# Fitting a minibinder to a Gemmobacter oxidoreductase domain

A site built mostly from loops poses a mixed chemical problem. Its exposed backbone groups need hydrogen-bond partners to replace water, its aromatic rings need nonpolar cover, and its charges need solvent or a countercharge. The site on this target, an oxidoreductase molybdopterin-binding domain-containing protein from Gemmobacter, presented all of these to a 72-residue minibinder.

Target sequence: MTRMLPARNVLLGASLSLCAFAAVAAGQEDVLLTVTAADGAQHDFDRAALEVLPQVSFTTRTIWTEEPTTFTGPPLKAVLEQSGIEGGDVQLLALNDYAIDLKWAEIEEKAPIIATRINGAEFTVRDNGPLWVMYPFDSDIRYQDEIIYASSVWQLIAISAVTP

Starting binder: QEELRLILRVRAKINGVDRDFEVYMDSDGKDAYIKDVETKEFIDQVMGQAIVQALRSIPGVEEIEFYLPEDQ

The predicted pose of the binder on its target:
Amino acid sequence: MTRMLPARNVLLGASLSLCAFAAVAAGQEDVLLTVTAADGAQHDFDRAALEVLPQVSFTTRTIWTEEPTTFTGPPLKAVLEQSGIEGGDVQLLALNDYAIDLKWAEIEEKAPIIATRINGAEFTVRDNGPLWVMYPFDSDIRYQDEIIYASSVWQLIAISAVTP
Amino acid sequence: QEELRLILRVRAKINGVDRDFEVYMDSDGKDAYIKDVETKEFIDQVMGQAIVQALRSIPGVEEIEFYLPEDQ
């Protein structure tokens, strides 16, 4: 078999790598977030993968929290770009099947973030974790808006590029 | 307190008419309850992240404005 068209043999290796990565993730680090690009490519993030990205931290009041709370995590845009998404709408999916589409134009360089920590600590599913899409509500009155409230997704598990 | 906490005041234009709602959350911060101010009736109960979807599901809703309750 001298067919180098398997440039596709690269394909074979990639397929095996994908399976191997899935197995390793299940055995070593829990996958917290799966991002699927428009071409169907899947990018899994464990906590370490999210926390090595640029980090943003802010303290804000929210309608869901009783006290001013400090949220820390990578910007959503940084996570999308790491996953090969550089434009187009995305769908955010929560553990309980809540889903919301978010337009690319509504995603700022530093907001929202995917918070991996609240007040410096990891937080569990029972505390709306481990990932919460969060905006710095106190920083700009324009965040008091229906799209922003709807996109502040707790228990985030997946993001998908929306078909063109 | 085991009471509902007022978290949002809402003005929605429905078929050209302004209607006022209040949104409450339970003490564990998971469920939200939407109350019609005029009738004083609760019209919906949703997960707290789904408040906007619930308001948008009201037949004839057009514009929705949100106001934080005064915290003083």

Every structure described here was computed, and every judgment about binding was drawn from those predictions rather than from measurement.

At the start, the binder's first strand placed Ile7 and Leu8 against target Ile63 and paired Arg5 with target Glu66. A central binder loop, Gly48 to Ala50, met target Trp64, Asn96, Tyr98 and Trp154. The helix that followed reached target Tyr98, Glu146 and Ala150, while binder Phe66 lay against target Glu146 and Tyr149. Each candidate was made from the best design so far, the incumbent, and compared with it.

## The central loop and its surroundings

On a first look at the prediction, M47N seemed to help binding. Binder Met47, in the fourth strand just ahead of the central loop, had only grazed target Asn96 and Trp154. Asparagine settled against Trp154, although binder Gln49 gave up one hydrogen bond to that residue. A short, flat amide may have fitted beside the indole ring more readily than a long, flexible thioether. This candidate became the incumbent.

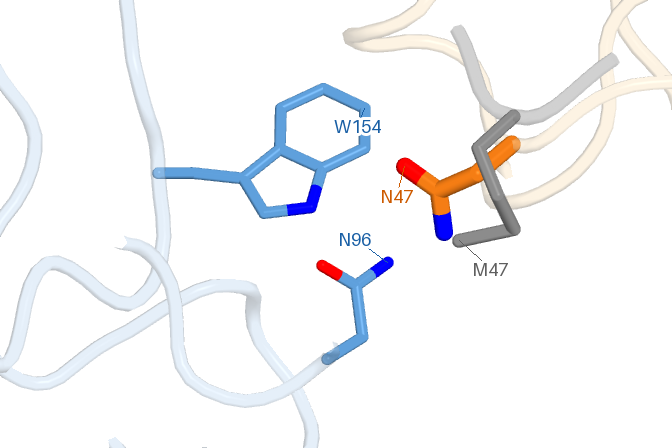
M47N beside target Asn96 and Trp154, with the old side chain in gray, the new one in orange and target residues in blue. Dashes in these pictures mark polar contacts in a single prediction; the text counts only contacts that most of the models share.

Should the binder carry I51T, its affinity was predicted to fall. Ile51, in the binder's helix, had brushed target Ile63 and Trp64, whereas threonine made no lasting contact. The backbone hydrogen bond from binder Gly48 to target Trp64 also disappeared. The larger, nonpolar isoleucine probably helped hold the adjacent loop in position, and it was retained.

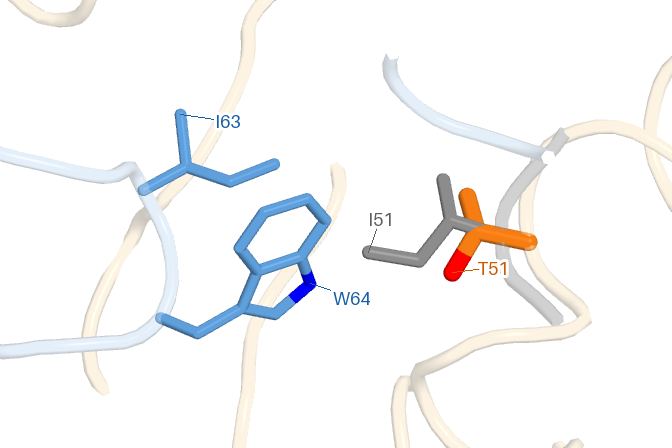
I51T near target Ile63 and Trp64.

Relative to the incumbent, R5Q with G48E greatly weakened the predicted association. Binder Arg5 had formed a salt bridge with target Glu66, and binder Gly48 had bonded through its backbone to target Trp64. The candidate could not be placed reliably, so its new contacts were unknown. Glutamine removed a positive charge, while glutamate added bulk and negative charge where there had been no side chain. Either could have been responsible, and neither was kept.

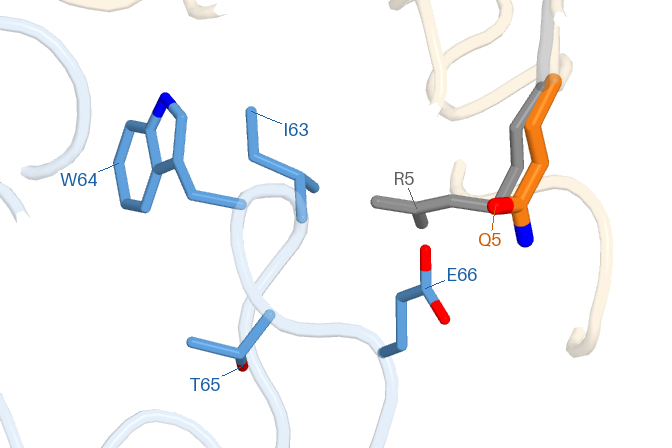
R5Q, with the candidate laid onto the earlier design's pose, beside target Ile63, Trp64, Thr65 and Glu66.

The model suggested that I43L left affinity about where it was. Neither isomer at this position in the binder's fourth strand stayed in contact with the target. Elsewhere, binder Arg5 gained a hydrogen bond to the backbone of target Trp64, and binder Lys30 lost one to target Asn128. These shifts may have offset each other, and the incumbent stood.

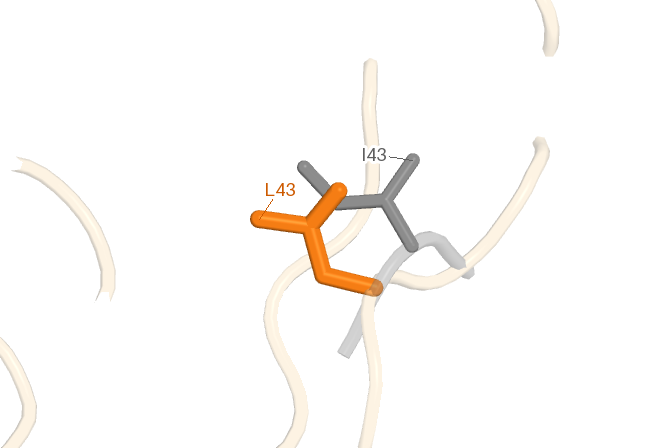
I43L, with no target residue close enough to be drawn.

As for R5N with G48I, the binder ended up binding far worse in the prediction. No trustworthy arrangement of the complex emerged. Asparagine could not supply the charge that binder Arg5 had offered target Glu66. Isoleucine, branched close to the main chain, tolerates far fewer backbone conformations than glycine and might have distorted the loop at target Trp64. The two effects could not be separated, and the pair was discarded.

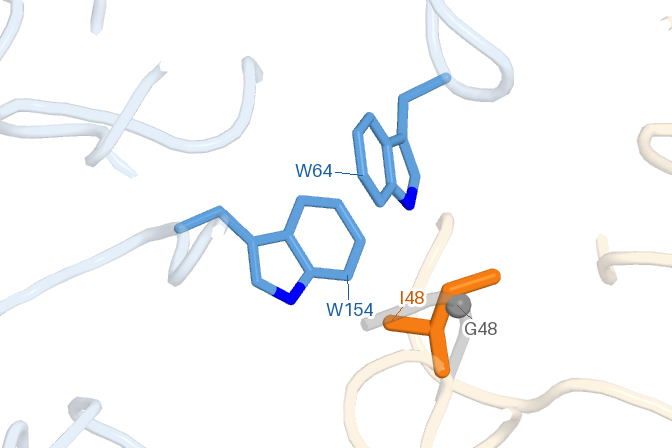
G48I near target Trp64 and Trp154.

At first reading, L8H with D71Q seemed to hurt modelled binding severely. Binder Leu8 had rested on target Ile63, while Asp71, near the binder's tail, had only skimmed target Arg61. The candidate had no dependable binding geometry. Putting a polar imidazole into an aliphatic contact was the more plausible cause, but the tail substitution could not be excluded. Both were dropped.

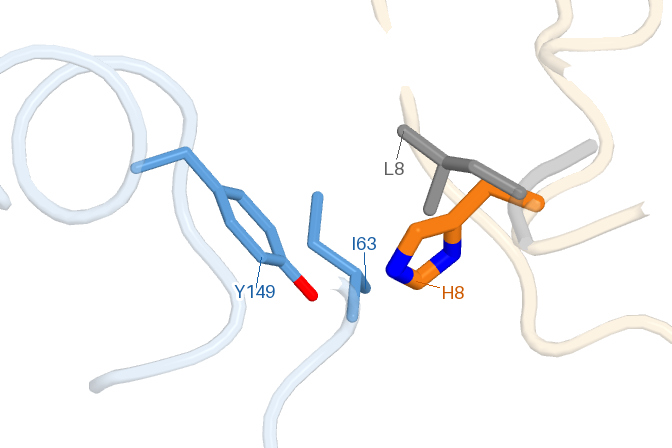
L8H, with the candidate superimposed on the earlier design's pose, near target Ile63 and Tyr149.

With A50T in the binder, affinity was expected to fall. Threonine lay against target Tyr98 as alanine had, but its loop neighbor, binder Gln49, lost a hydrogen bond to target Asn96 and a backbone hydrogen bond to Tyr98. The branched side chain apparently preserved its own contact at the cost of the geometry next door. Alanine stayed.

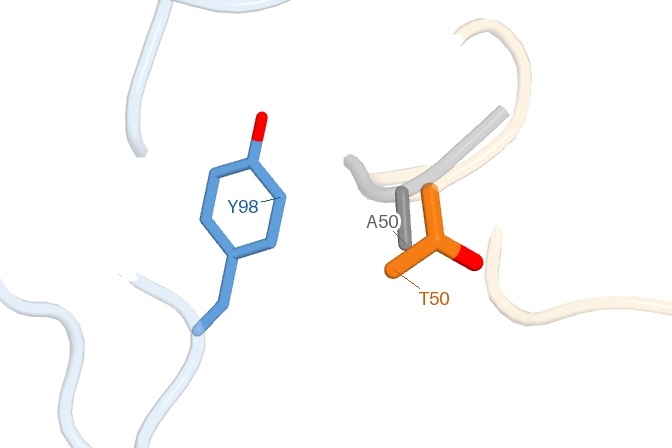
A50T against target Tyr98.

## The helix and neighboring strands

Compared with the incumbent, A54G with I64L strengthened the computed association. Binder position 54, in the helix, had no persistent target contact with either residue, and position 64, in the fifth strand, remained at the very edge of target Glu146. Binder Leu68, however, regained a contact with target Gln144 that had been present in the starting design. A small internal adjustment might have allowed this, though neither substitution could be credited alone. Both passed into the new incumbent.

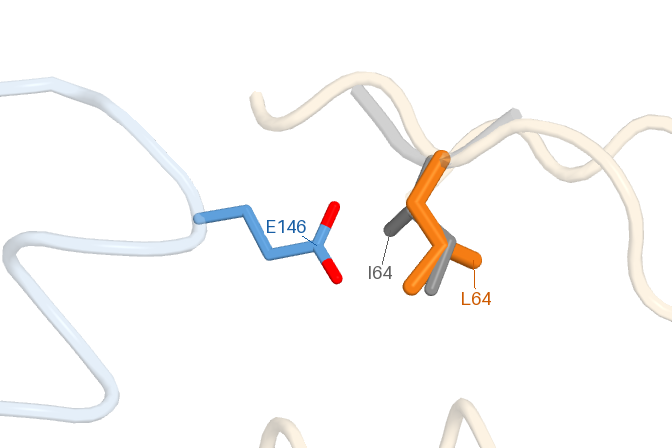
I64L near target Glu146.

According to the model, Q53R left affinity essentially unchanged. Arginine at this helical position lay on target Tyr98, as glutamine had, and added a hydrogen bond to the backbone of target Ala99. An exposed hydrogen bond must compete with water, which may explain the lack of benefit. The incumbent kept Gln53.

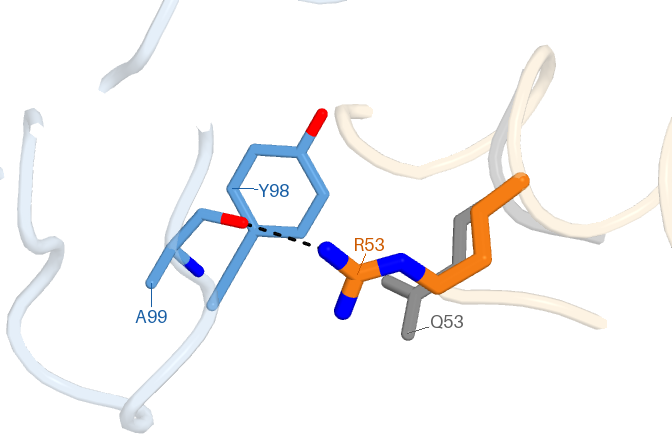
Q53R beside target Tyr98 and Ala99.

In the case of R5K with L8A, the binder was predicted to bind worse. In the first strand, lysine preserved the salt bridge to target Glu66 but lacked arginine's packing against it, and alanine scarcely reached target Ile63, which leucine had covered. Binder Leu68 also came away from target Gln144. Retaining the charge evidently did not suffice, and thinner packing was a likely cause, though its division between the two positions was unknown. Neither substitution was adopted.

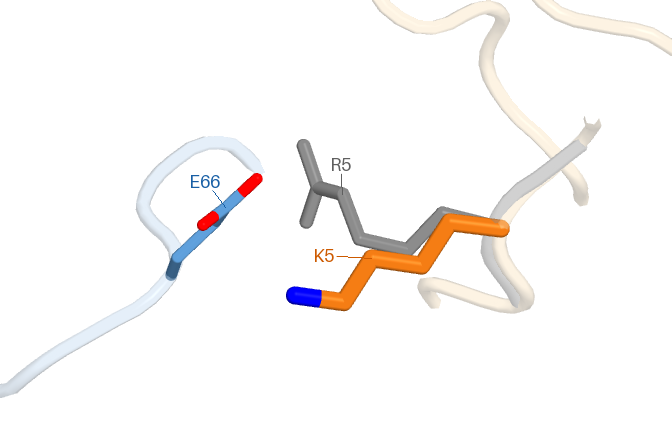
R5K beside target Glu66, with the old binder laid onto the new pose.

## The loops facing the target's tryptophans

A quick assessment of Q49E with R56K pointed to a large loss of predicted binding. Binder Gln49 had nestled against target Tyr98 and Trp154, with hydrogen bonds to target Asn96, Tyr98 and the Trp154 backbone. In the helix, binder Arg56 had formed a salt bridge with target Glu146. The candidate found no convincing placement. Glutamate resembles glutamine in shape, but its charged side chain cannot donate hydrogen bonds and is costly to bury; lysine might also have reached Glu146 less well. The pair was set aside.

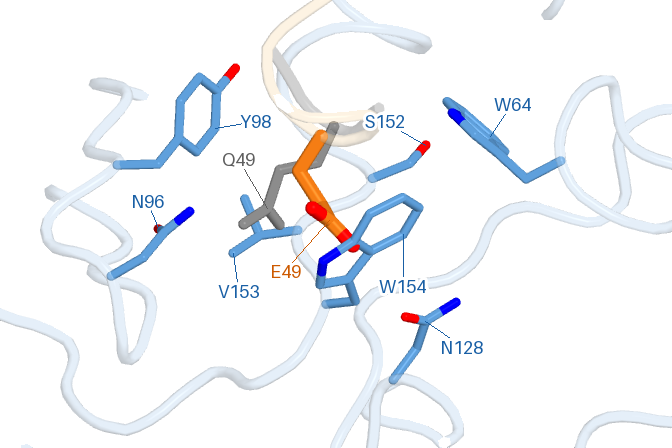
Q49E, with the candidate laid onto the earlier design's pose, among target residues including Trp64, Asn96, Tyr98 and Trp154.

Were the binder to carry K30N and G48R, its computed affinity would fall steeply. In the incumbent, binder Lys30 reached from another loop to make only glancing contact with target Arg126 and Trp154, while binder Gly48 held its backbone bond to target Trp64. The candidate's position was too uncertain for contacts to be assigned. Crowding by arginine in the central loop was a reasonable explanation, although K30N may have contributed. The incumbent remained.

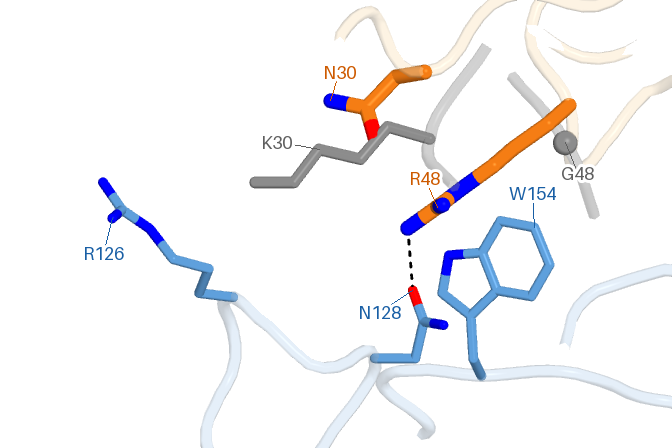
G48R and K30N with target Arg126, Asn128 and Trp154.

Against the incumbent, G48W with F66I sharply weakened the modelled association. Again no reliable complex was obtained. Tryptophan put the largest side chain where glycine had approached target Trp64, and isoleucine removed the fifth-strand ring that had covered target Glu146 and Tyr149. Neither was carried forward. Acidic, aliphatic, basic and aromatic replacements for binder Gly48 had now all accompanied large losses, suggesting a need for glycine, although each had come with a second substitution.

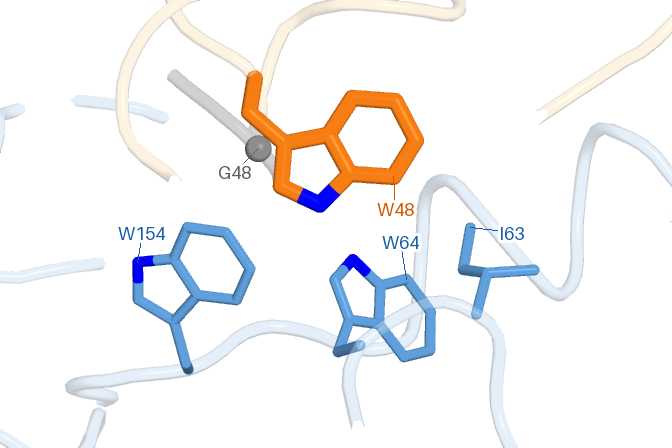
G48W near target Ile63, Trp64 and Trp154.

## The rim of the interface

The model indicated that M25L with D28E left affinity higher than before. Leucine in the binder's second strand lay against target Trp64, as methionine had, and neither acid at loop position 28 engaged the target steadily. The contacts therefore did not explain the gain. Leucine's lower flexibility might have made the same packing less costly, but its effect was not isolated. This candidate became the incumbent.

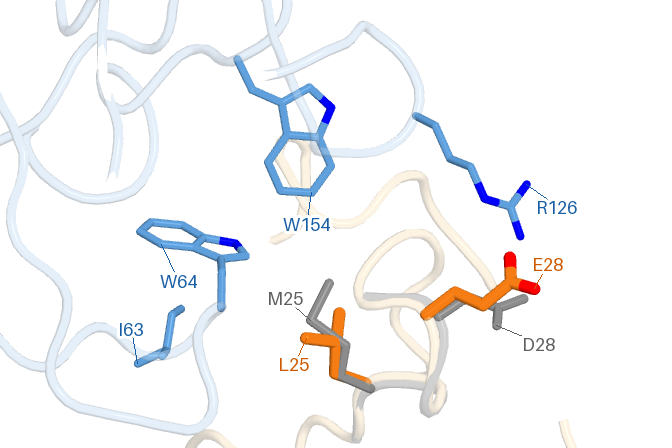
M25L and D28E with target Ile63, Trp64, Arg126 and Trp154.

As for K40G with Q53R, the binder was expected to bind about as well as before. Position 40, in its fourth strand, had no sustained target contact before or after. Binder Arg53 again kept the packing on target Tyr98 and bonded to the backbone of target Ala99, again without evident advantage. Neither substitution was retained.

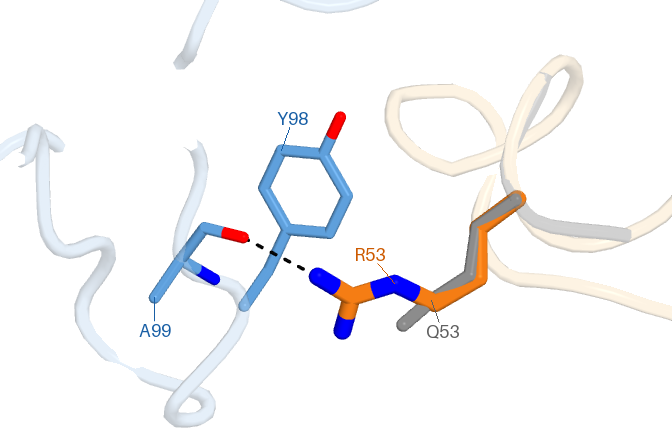
Q53R next to target Tyr98 and Ala99.

On inspection of the prediction, Y67F seemed neutral for binding. Although it adjoined binder Phe66 in the fifth strand, neither ring at position 67 held a contact with the target, so the lost hydroxyl probably had no role at the interface. The incumbent kept tyrosine.

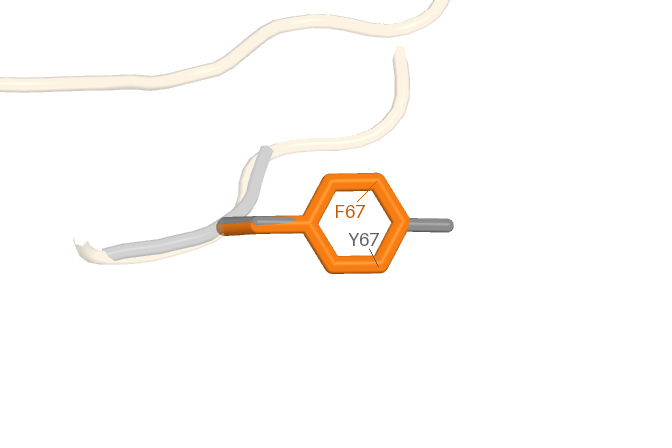
Y67F, with no target residue near enough to be shown.

## The assembled interface

The best design overall carried M25L, D28E, M47N, A54G and I64L. It was predicted to bind far better than the starting design, and its interface was modelled with confidence.

Final binder: QEELRLILRVRAKINGVDRDFEVYLDSEGKDAYIKDVETKEFIDQVNGQAIVQGLRSIPGVEELEFYLPEDQ

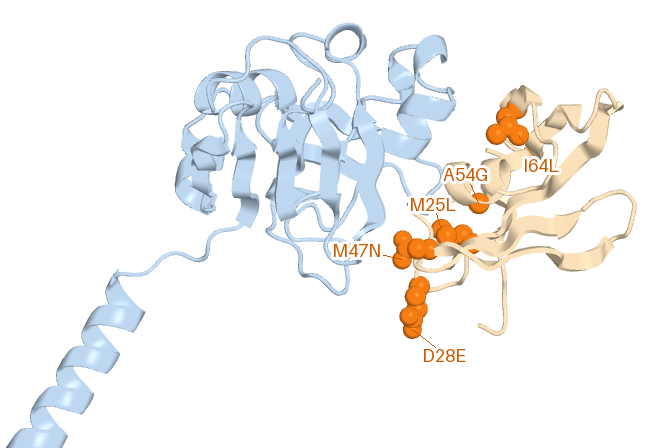
The whole final complex, with the target in pale blue, the binder in pale orange and side chains that differ from the start as orange spheres.

## What the target asked of a binder

The predictions favored a compact central loop in the binder: Gly48 for a backbone hydrogen bond to target Trp64, the neutral amide of Gln49 among target Asn96, Tyr98 and Trp154, and a small Ala50 against Tyr98. On either side, they preferred asparagine to methionine at binder position 47, the only gain traced to a single substitution, and isoleucine to threonine at position 51.

Around that loop, the favored binder supplied nonpolar cover: Ile7 and Leu8 on target Ile63, Leu25 on target Trp64, Val52 on target Glu146 and Ala150, Leu8 and Phe66 on target Tyr149, and Leu68 on target Gln144. Binder Arg56 formed a salt bridge with target Glu146, while binder Arg5 lay against target Glu66, without its earlier salt bridge in the final model. Binder Lys30 donated hydrogen bonds to target Asn128 and the backbone of Val125 and Arg126. None of these surrounding positions was varied alone, so their individual importance remained an inference.

The predictions tolerated glutamine or arginine at binder position 53 and conservative changes at positions 43 and 67. They disfavored branching at position 50 and a smaller, polar residue at 51. On the less direct evidence of paired substitutions, they also argued against a bulky side chain at 48, a negative charge at 49, and giving up either the arginine at 5 or the leucine at 8.